User: What is the starting design, and how does it sit on its target?

Advisor: It is a 66-residue minibinder that lays two helices against thiopurine S-methyltransferase from a Xanthomonadales bacterium. All structures and binding effects here are computational predictions, with no experimental measurements behind them.

User: Here are the sequences.

Target: MEPDFWRQRWREGRIGFHRAEVLPSLVRYWPTLALPAGSTVFVPLCGKSRDMAWLAAQGHRVVGVELVGSALQAFFEAEGLSPESDTLATAGGSLVRHRAGPYTLFEGDLFDLDAAMLGDVAAIYDRAALIALPPDLRRRYVAHLDRIAPKASQLLVCLEYGEGEHEGPPFSVDAVEVVTLYGEARVHPLARQVLPKDDGPGGVSVLTEAVYRIAAPNIAD

Starting binder: MSGMTERERYLEEAKKDFERFERIYKRFVRLIKKGDLSKLDMDQYLYLLRKIFESYINNLEEVRKQ

Backbone model:
């Protein structure tokens, strides 16, 4: 699979998967992470998500990364913010860092982001990233998160739908795959519920949302 | 995986699933004994245990088919 294919599929999925409202499961289950006041949280593949504004309203500093610069522009415009921007050199090229209010949003490839750029992150909110990735990249993605955010727990939101109903993205990622990717010791199941079909891709008969708390990795062992 | 038959591959996957099941089951029991799980939390753990055990059995059925 060519790297540009993954980026193209992600862009296509992001355009068709934007939501105007805060995810109810975020509001309900975020407190189970029991984070310190003022904690920094990371939102991979953040787009223009209203969830970031909710996280900021809880008192968090929010760090995000998104490939599509126009999505970040739309987010800052909706927040009434004018970011300051600079370009950071990376091993894989460059990232543009946009800063305003409680937000530091990186424009570029998640895989170019390193721990120094991310800072001390207490948690990851993953609603859009894991399920955007084809199977071949998911293991690499999890390993990357563990490297750049080694102390972070996560609230992970996955979608499930019938085999063969949709090719992805978003992909169907079930409970067996979640325990395979993160390891069973880290995975704490929180909720499952059927969603309106409009929340997912066309052609899906039953769309299920599954929510997990993922414990921080023990990489320092 | 080079040199491993399909039957051997499915046996290895089944072994991994069973080990995952055992670890989650032990955690489930420990949390019950501590009084840390609501009934709704128990439902989530039971679903997870069921799905992993189904994966285990499916891999063993594949062994039989080889």

Which residues meet?

Advisor: On the binder's first helix, Arg20 and Arg23 form salt bridges with target Glu184, Ile24 packs against it, and Arg27 hydrogen-bonds to nearby target backbone. On the second, Gln44, Tyr45, Tyr47, Leu48, Ile52 and Ser55 cover a target helix bearing Ala175, Val176 and Val179 and a strand including Pro189 and Arg192. Each variant makes substitutions in the template, the best binder so far.

User: What happens with histidine in place of Ile24, serine in place of Arg27 and threonine in place of Ile52?

Advisor: This is expected to hurt badly, leaving no reliable pose. Serine lacks arginine's reach to the target backbone, and both isoleucines give way to more polar residues, so several losses may add up.

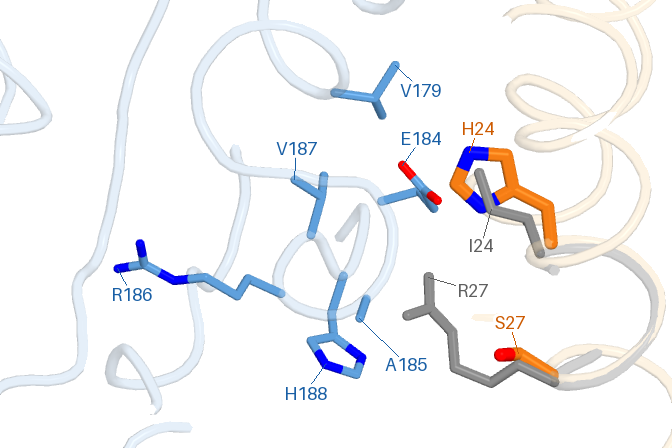
Ser27 and His24 near target Val179 and Glu184 to His188, overlaid on the template's pose, with old side chains gray, new ones orange and target residues blue. The close-ups each come from a single predicted structure, whose polar contacts are dashed; some don't hold up in repeat predictions, and the text doesn't count them.

User: And lysine in place of Arg27, tyrosine in place of Leu48 and valine in place of Ile52?

Advisor: They are expected to hurt greatly, and no convincing placement emerges. Lysine keeps the charge, but tyrosine may be too bulky where Leu48 fits against target Ala175, Val179 and Pro189.

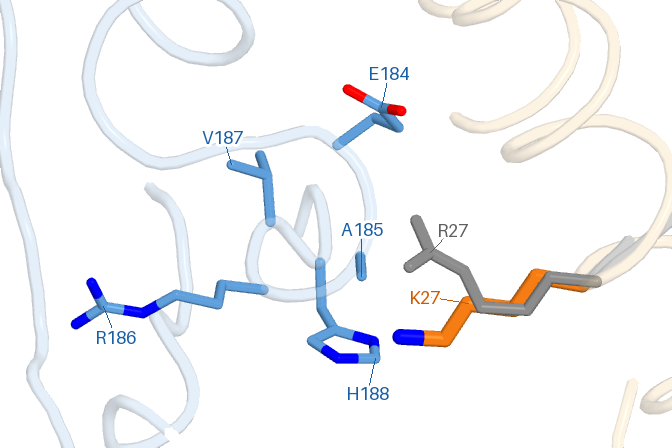
Lys27 beside target Glu184 to His188, superimposed on the template's pose.

User: How about phenylalanine in place of Gln44, glutamine in place of Tyr45 and valine in place of Leu48?

Advisor: The variant is expected to hurt severely. All three original residues touch target Pro189, and disturbing them together may be why the binder finds no dependable position.

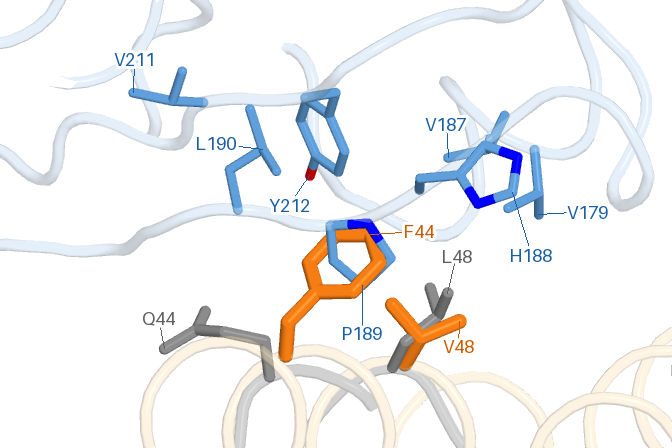
Phe44 and Val48 around target Val179, Pro189 and Tyr212, overlaid on the template's pose.

User: What about asparagine in place of Arg23, isoleucine in place of Tyr47 and phenylalanine in place of Ile52?

Advisor: Expect these to hurt a great deal, with the pose left uncertain. Isoleucine cannot reproduce Tyr47's hydrogen bond to target Arg192, and phenylalanine might crowd target Val179, though neither effect is isolated.

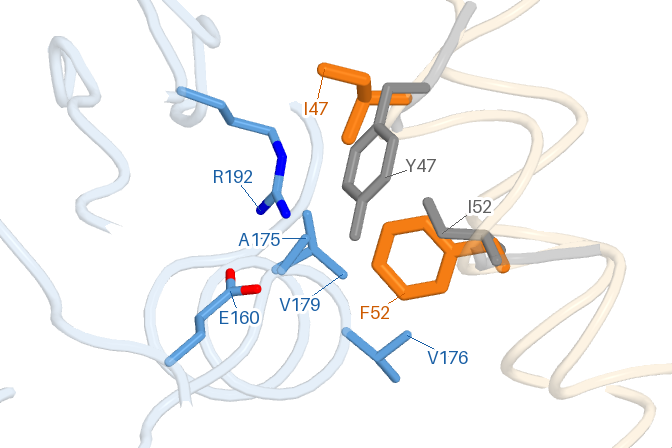
Phe52 and Ile47 near target Val176, Val179 and Arg192, placed in the template's pose.

User: Suppose there is glutamine in place of Tyr47, arginine in place of Leu48 and aspartate in place of Lys51?

Advisor: That is expected to hurt heavily, and the docking becomes unreliable. Lys51 only grazes target Val176, so likelier causes are the missing tyrosine ring and a charge on the hydrophobic patch under Leu48.

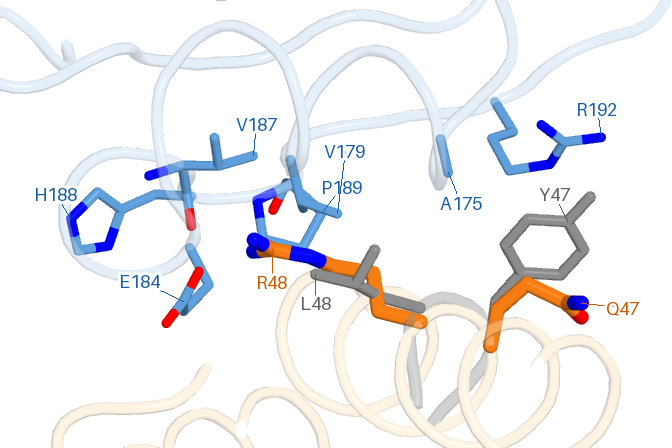
Arg48 and Gln47 by target Ala175, Val179, Pro189 and Arg192, shown in the template's pose.

User: What does glycine in place of Arg23 do?

Advisor: It is expected to help, and this variant becomes the template. Gly23 hardly reaches target Glu184, and both its own former salt bridge and that of binder Arg20 disappear. The contacts don't explain the gain, but they suggest those bridges are dispensable.

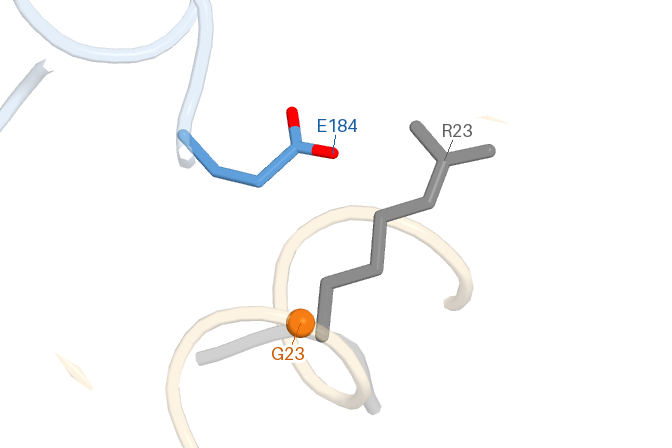
Gly23 in place of arginine, opposite target Glu184.

User: And alanine in place of Gln44?

Advisor: This substitution is expected to hurt sharply. In the template, Gln44 lies along target Pro189, Leu190 and Ala191 and hydrogen-bonds to the backbone of Arg192. Alanine keeps only Pro189 and Ala191, so the binder probably loses some hold on the strand.

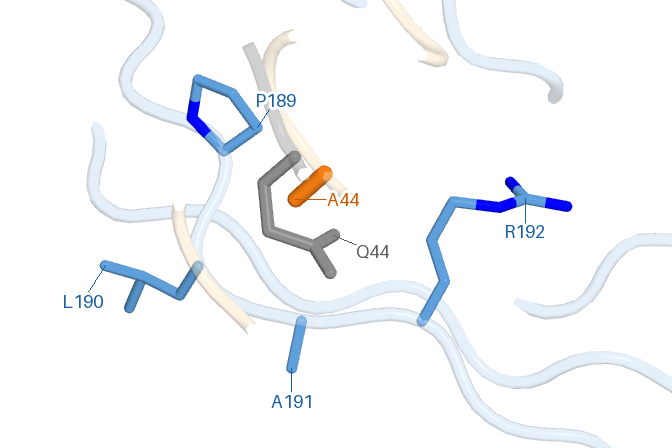
Ala44 facing target Pro189, Leu190, Ala191 and Arg192.

User: What of glutamate in place of Arg27, aspartate in place of Gln44 and glutamate in place of Tyr47?

Advisor: Together they are expected to hurt badly, yielding no trustworthy pose. The original residues hydrogen-bond to the target, Arg27 and Gln44 to its backbone. Carboxylates cannot donate hydrogen bonds and are costly to bury, which may matter here.

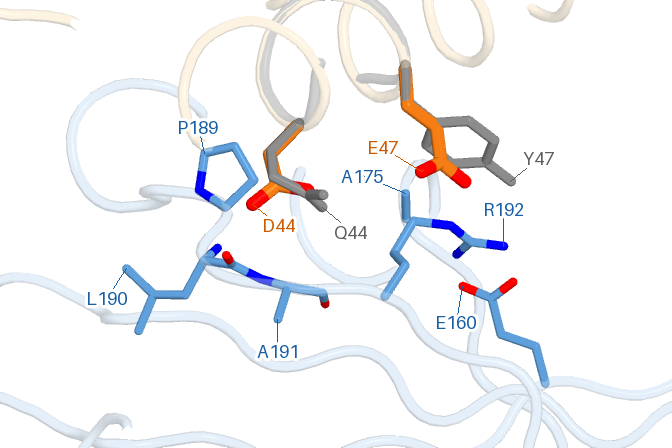
Asp44 and Glu47 near target Glu160 and Pro189 to Arg192, overlaid on the template's pose.

User: How does it fare with lysine in place of Glu19, glutamate in place of Asp41 and histidine in place of Ser55?

Advisor: The combination is expected to help, so the new template carries all three. Contacts at these positions hardly change: residue 19 brushes target Glu184, residue 41 has no lasting partner, and residue 55 rests on target Val176. Lysine may ease repulsion from Glu184, or histidine may cover the valine better, but neither can be credited alone.

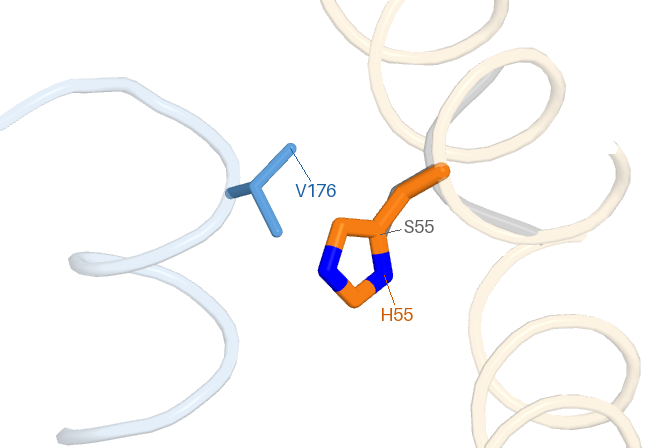
His55 in place of serine, against target Val176.

User: What follows from phenylalanine in place of Tyr45, phenylalanine in place of Tyr47 and alanine in place of Leu48?

Advisor: They are expected to hurt greatly, and the binding position becomes unclear. The template's tyrosines hydrogen-bond to target His188 and Arg192, and phenylalanine has no hydroxyl to offer. Alanine also removes most of Leu48's packing surface.

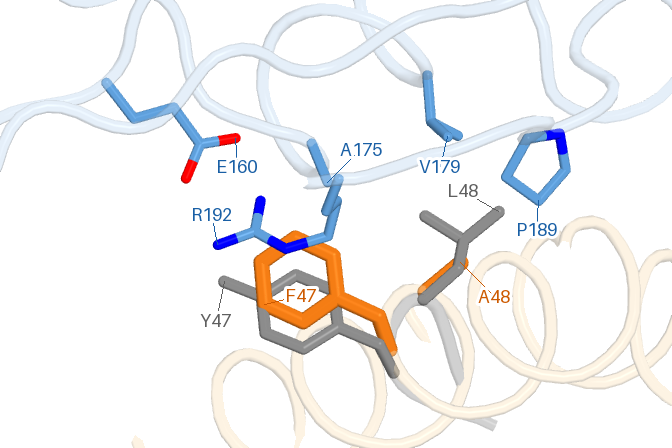
Phe47 and Ala48 near target Ala175, Val179, Pro189 and Arg192, set in the template's pose.

User: And glutamine in place of Arg20, phenylalanine in place of Gln44 and serine in place of His55?

Advisor: Little difference is expected, and the template stays. The binder shifts: Phe44 settles among target Ala175, Val179, Val187, Pro189 and Tyr212, Gln20 hydrogen-bonds to target Thr180, and binder Leu40 reaches the strand. Meanwhile, Ser55 leaves target Val176, and the backbone bonds made by Gln44 and Arg27 vanish. Gains and losses seem to cancel.

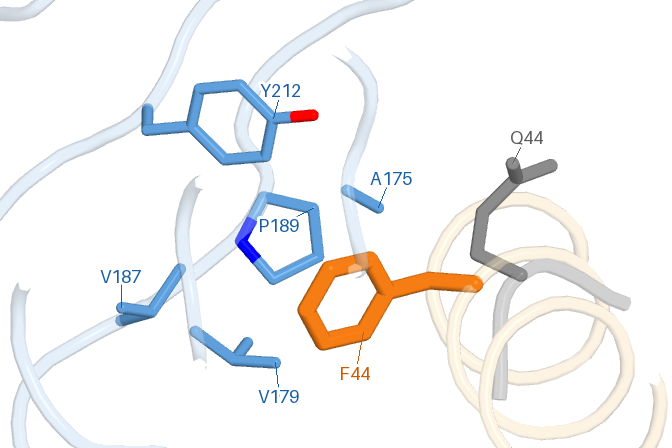
Phe44 among target Ala175, Val179, Val187, Pro189 and Tyr212, with the old binder overlaid on the new pose.

User: What about methionine in place of Arg20, methionine in place of Gln44 and valine in place of Ile52?

Advisor: This set is expected to hurt considerably. Both methionines keep their predecessors' packing partners, but Met44 loses the hydrogen bond to target Arg192. The shorter Val52 leaves target Val179 and only skims Val176. Either loss could contribute.

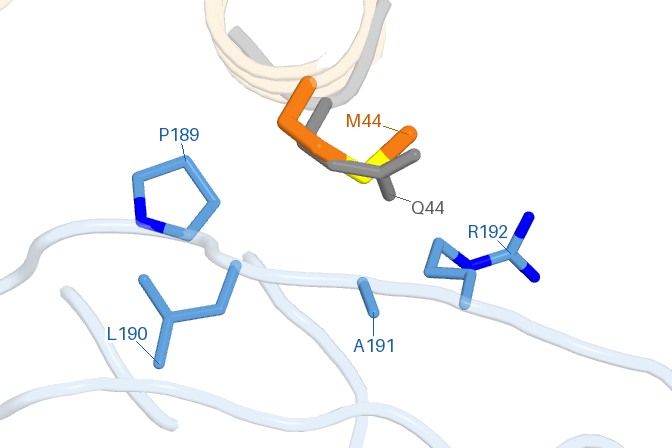
Met44 along target Pro189, Leu190, Ala191 and Arg192.

User: And leucine in place of Ile52?

Advisor: It is expected to hurt. Leu52 touches target Val176 as well as Val179, but binder Ile24 loses its contact with Val179. Side-chain shape appears to matter here, beyond hydrophobicity.

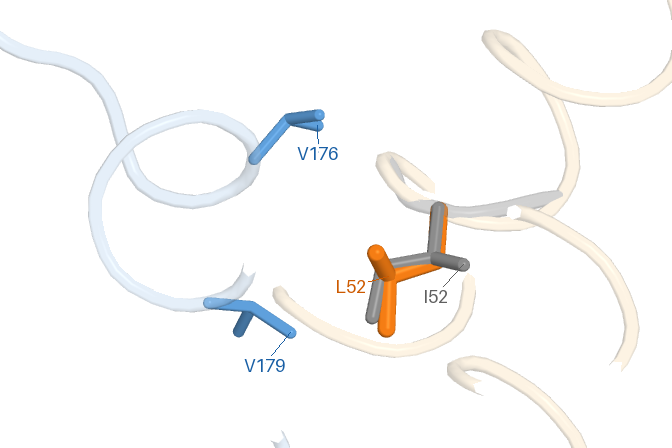
Leu52 beside target Val176 and Val179.

User: How about alanine in place of Arg27, glutamate in place of Leu40 and alanine in place of Gln44?

Advisor: These are expected to help, and all three enter the template. Leu40 only grazed the target, whereas Glu40 forms a salt bridge with target Arg28. Binder Glu41 now packs against target Leu190, and their backbones hydrogen-bond. Ala27 and Ala44 give up their predecessors' hydrogen bonds, and binder Ile24 leaves target Val179. Since Ala44 alone was expected to hurt, the new contacts may compensate for it, or its small size may let them form.

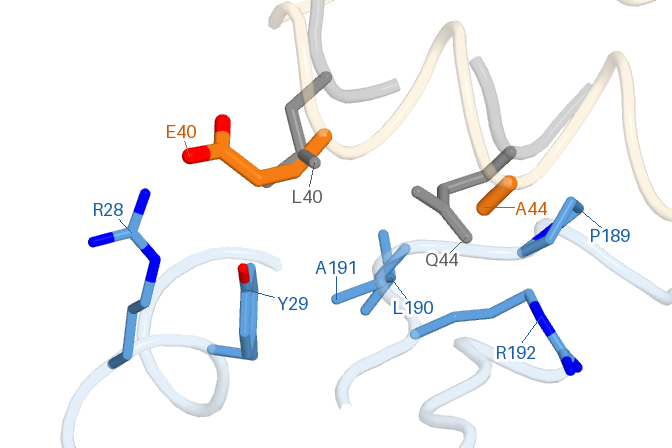
Ala44 and Glu40 near target Arg28, Tyr29 and Pro189 to Arg192.

User: What happens with glutamate in place of Ser2, tyrosine in place of Arg20 and glutamate in place of Leu46?

Advisor: The variant is expected to hurt severely and has no credible pose. A rigid ring may fit poorly where Arg20 lies across target Val179, Thr180 and Glu184. Ser2 and Leu46 have no steady target partners, though a charge at 46 could unsettle the binder's fold.

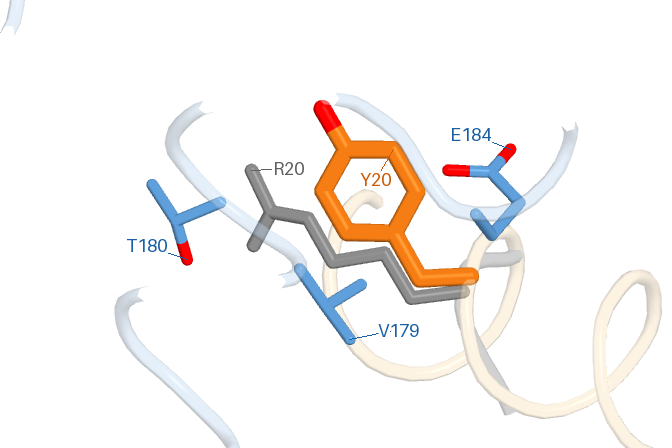
Tyr20 by target Val179, Thr180 and Glu184, overlaid on the template's pose.

User: And tyrosine in place of Arg20, phenylalanine in place of Tyr45 and glutamine in place of Leu48?

Advisor: Expect them to hurt badly, with no dependable placement. Besides displacing Arg20, they remove the hydroxyl available to target His188 and put a polar amide on target Ala175, Val179 and Pro189. The blame cannot be divided.

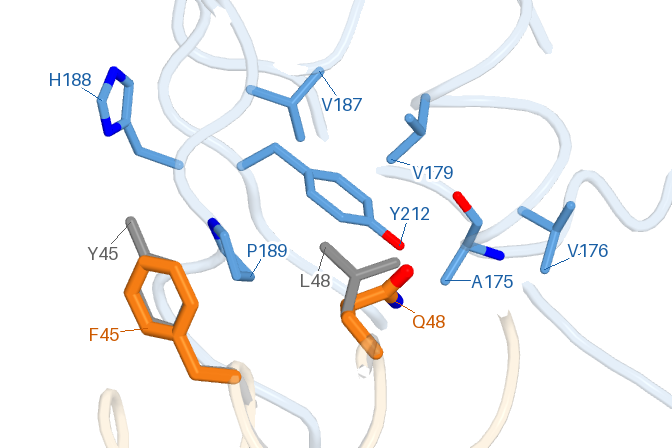
Gln48 and Phe45 around target Val179, His188 and Pro189, superimposed on the template's pose.

User: Which design is best overall?

Advisor: The one carrying Lys19, Gly23, Ala27, Glu40, Glu41, Ala44 and His55. It is predicted to be far better than the start, with a confidently modelled interface.

Final binder: MSGMTERERYLEEAKKDFKRFEGIYKAFVRLIKKGDLSKEEMDAYLYLLRKIFEHYINNLEEVRKQ

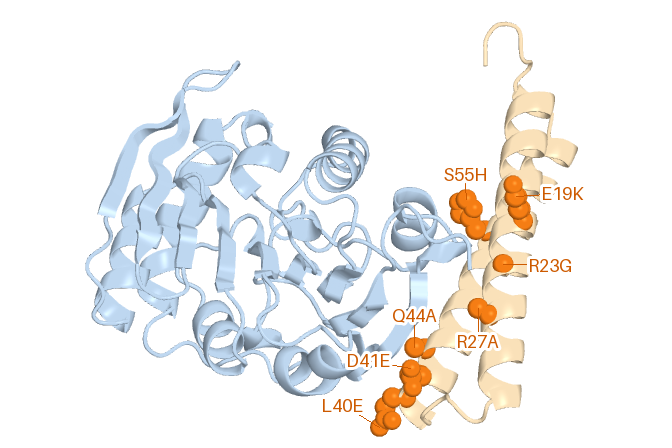
The final complex, with the target pale blue, the binder pale orange and side chains that differ from the start as orange spheres.

User: So what does this target want from a binder?

Advisor: The predictions favor a hydrophobic center: binder Leu48 on target Ala175, Val179 and Pro189, with Ile52 on Val179 and His55 on Val176. They favor tyrosines at 45 and 47, hydrogen-bonding to target His188 and Arg192. At the edge, they favor Glu40 pairing with target Arg28 and residue 41's backbone meeting target Leu190, alongside alanines at 27 and 44, though these gains come as a package. Binder Arg20 and Ile24 pack against target Glu184 without needing a salt bridge, and glycine suits position 23 better than arginine.

They disfavor leucine at 52 and shortening Gln44 on its own. Avoid replacing Leu48 or either tyrosine, or putting tyrosine at 20: every such variant loses its predicted pose, although each also carries other substitutions.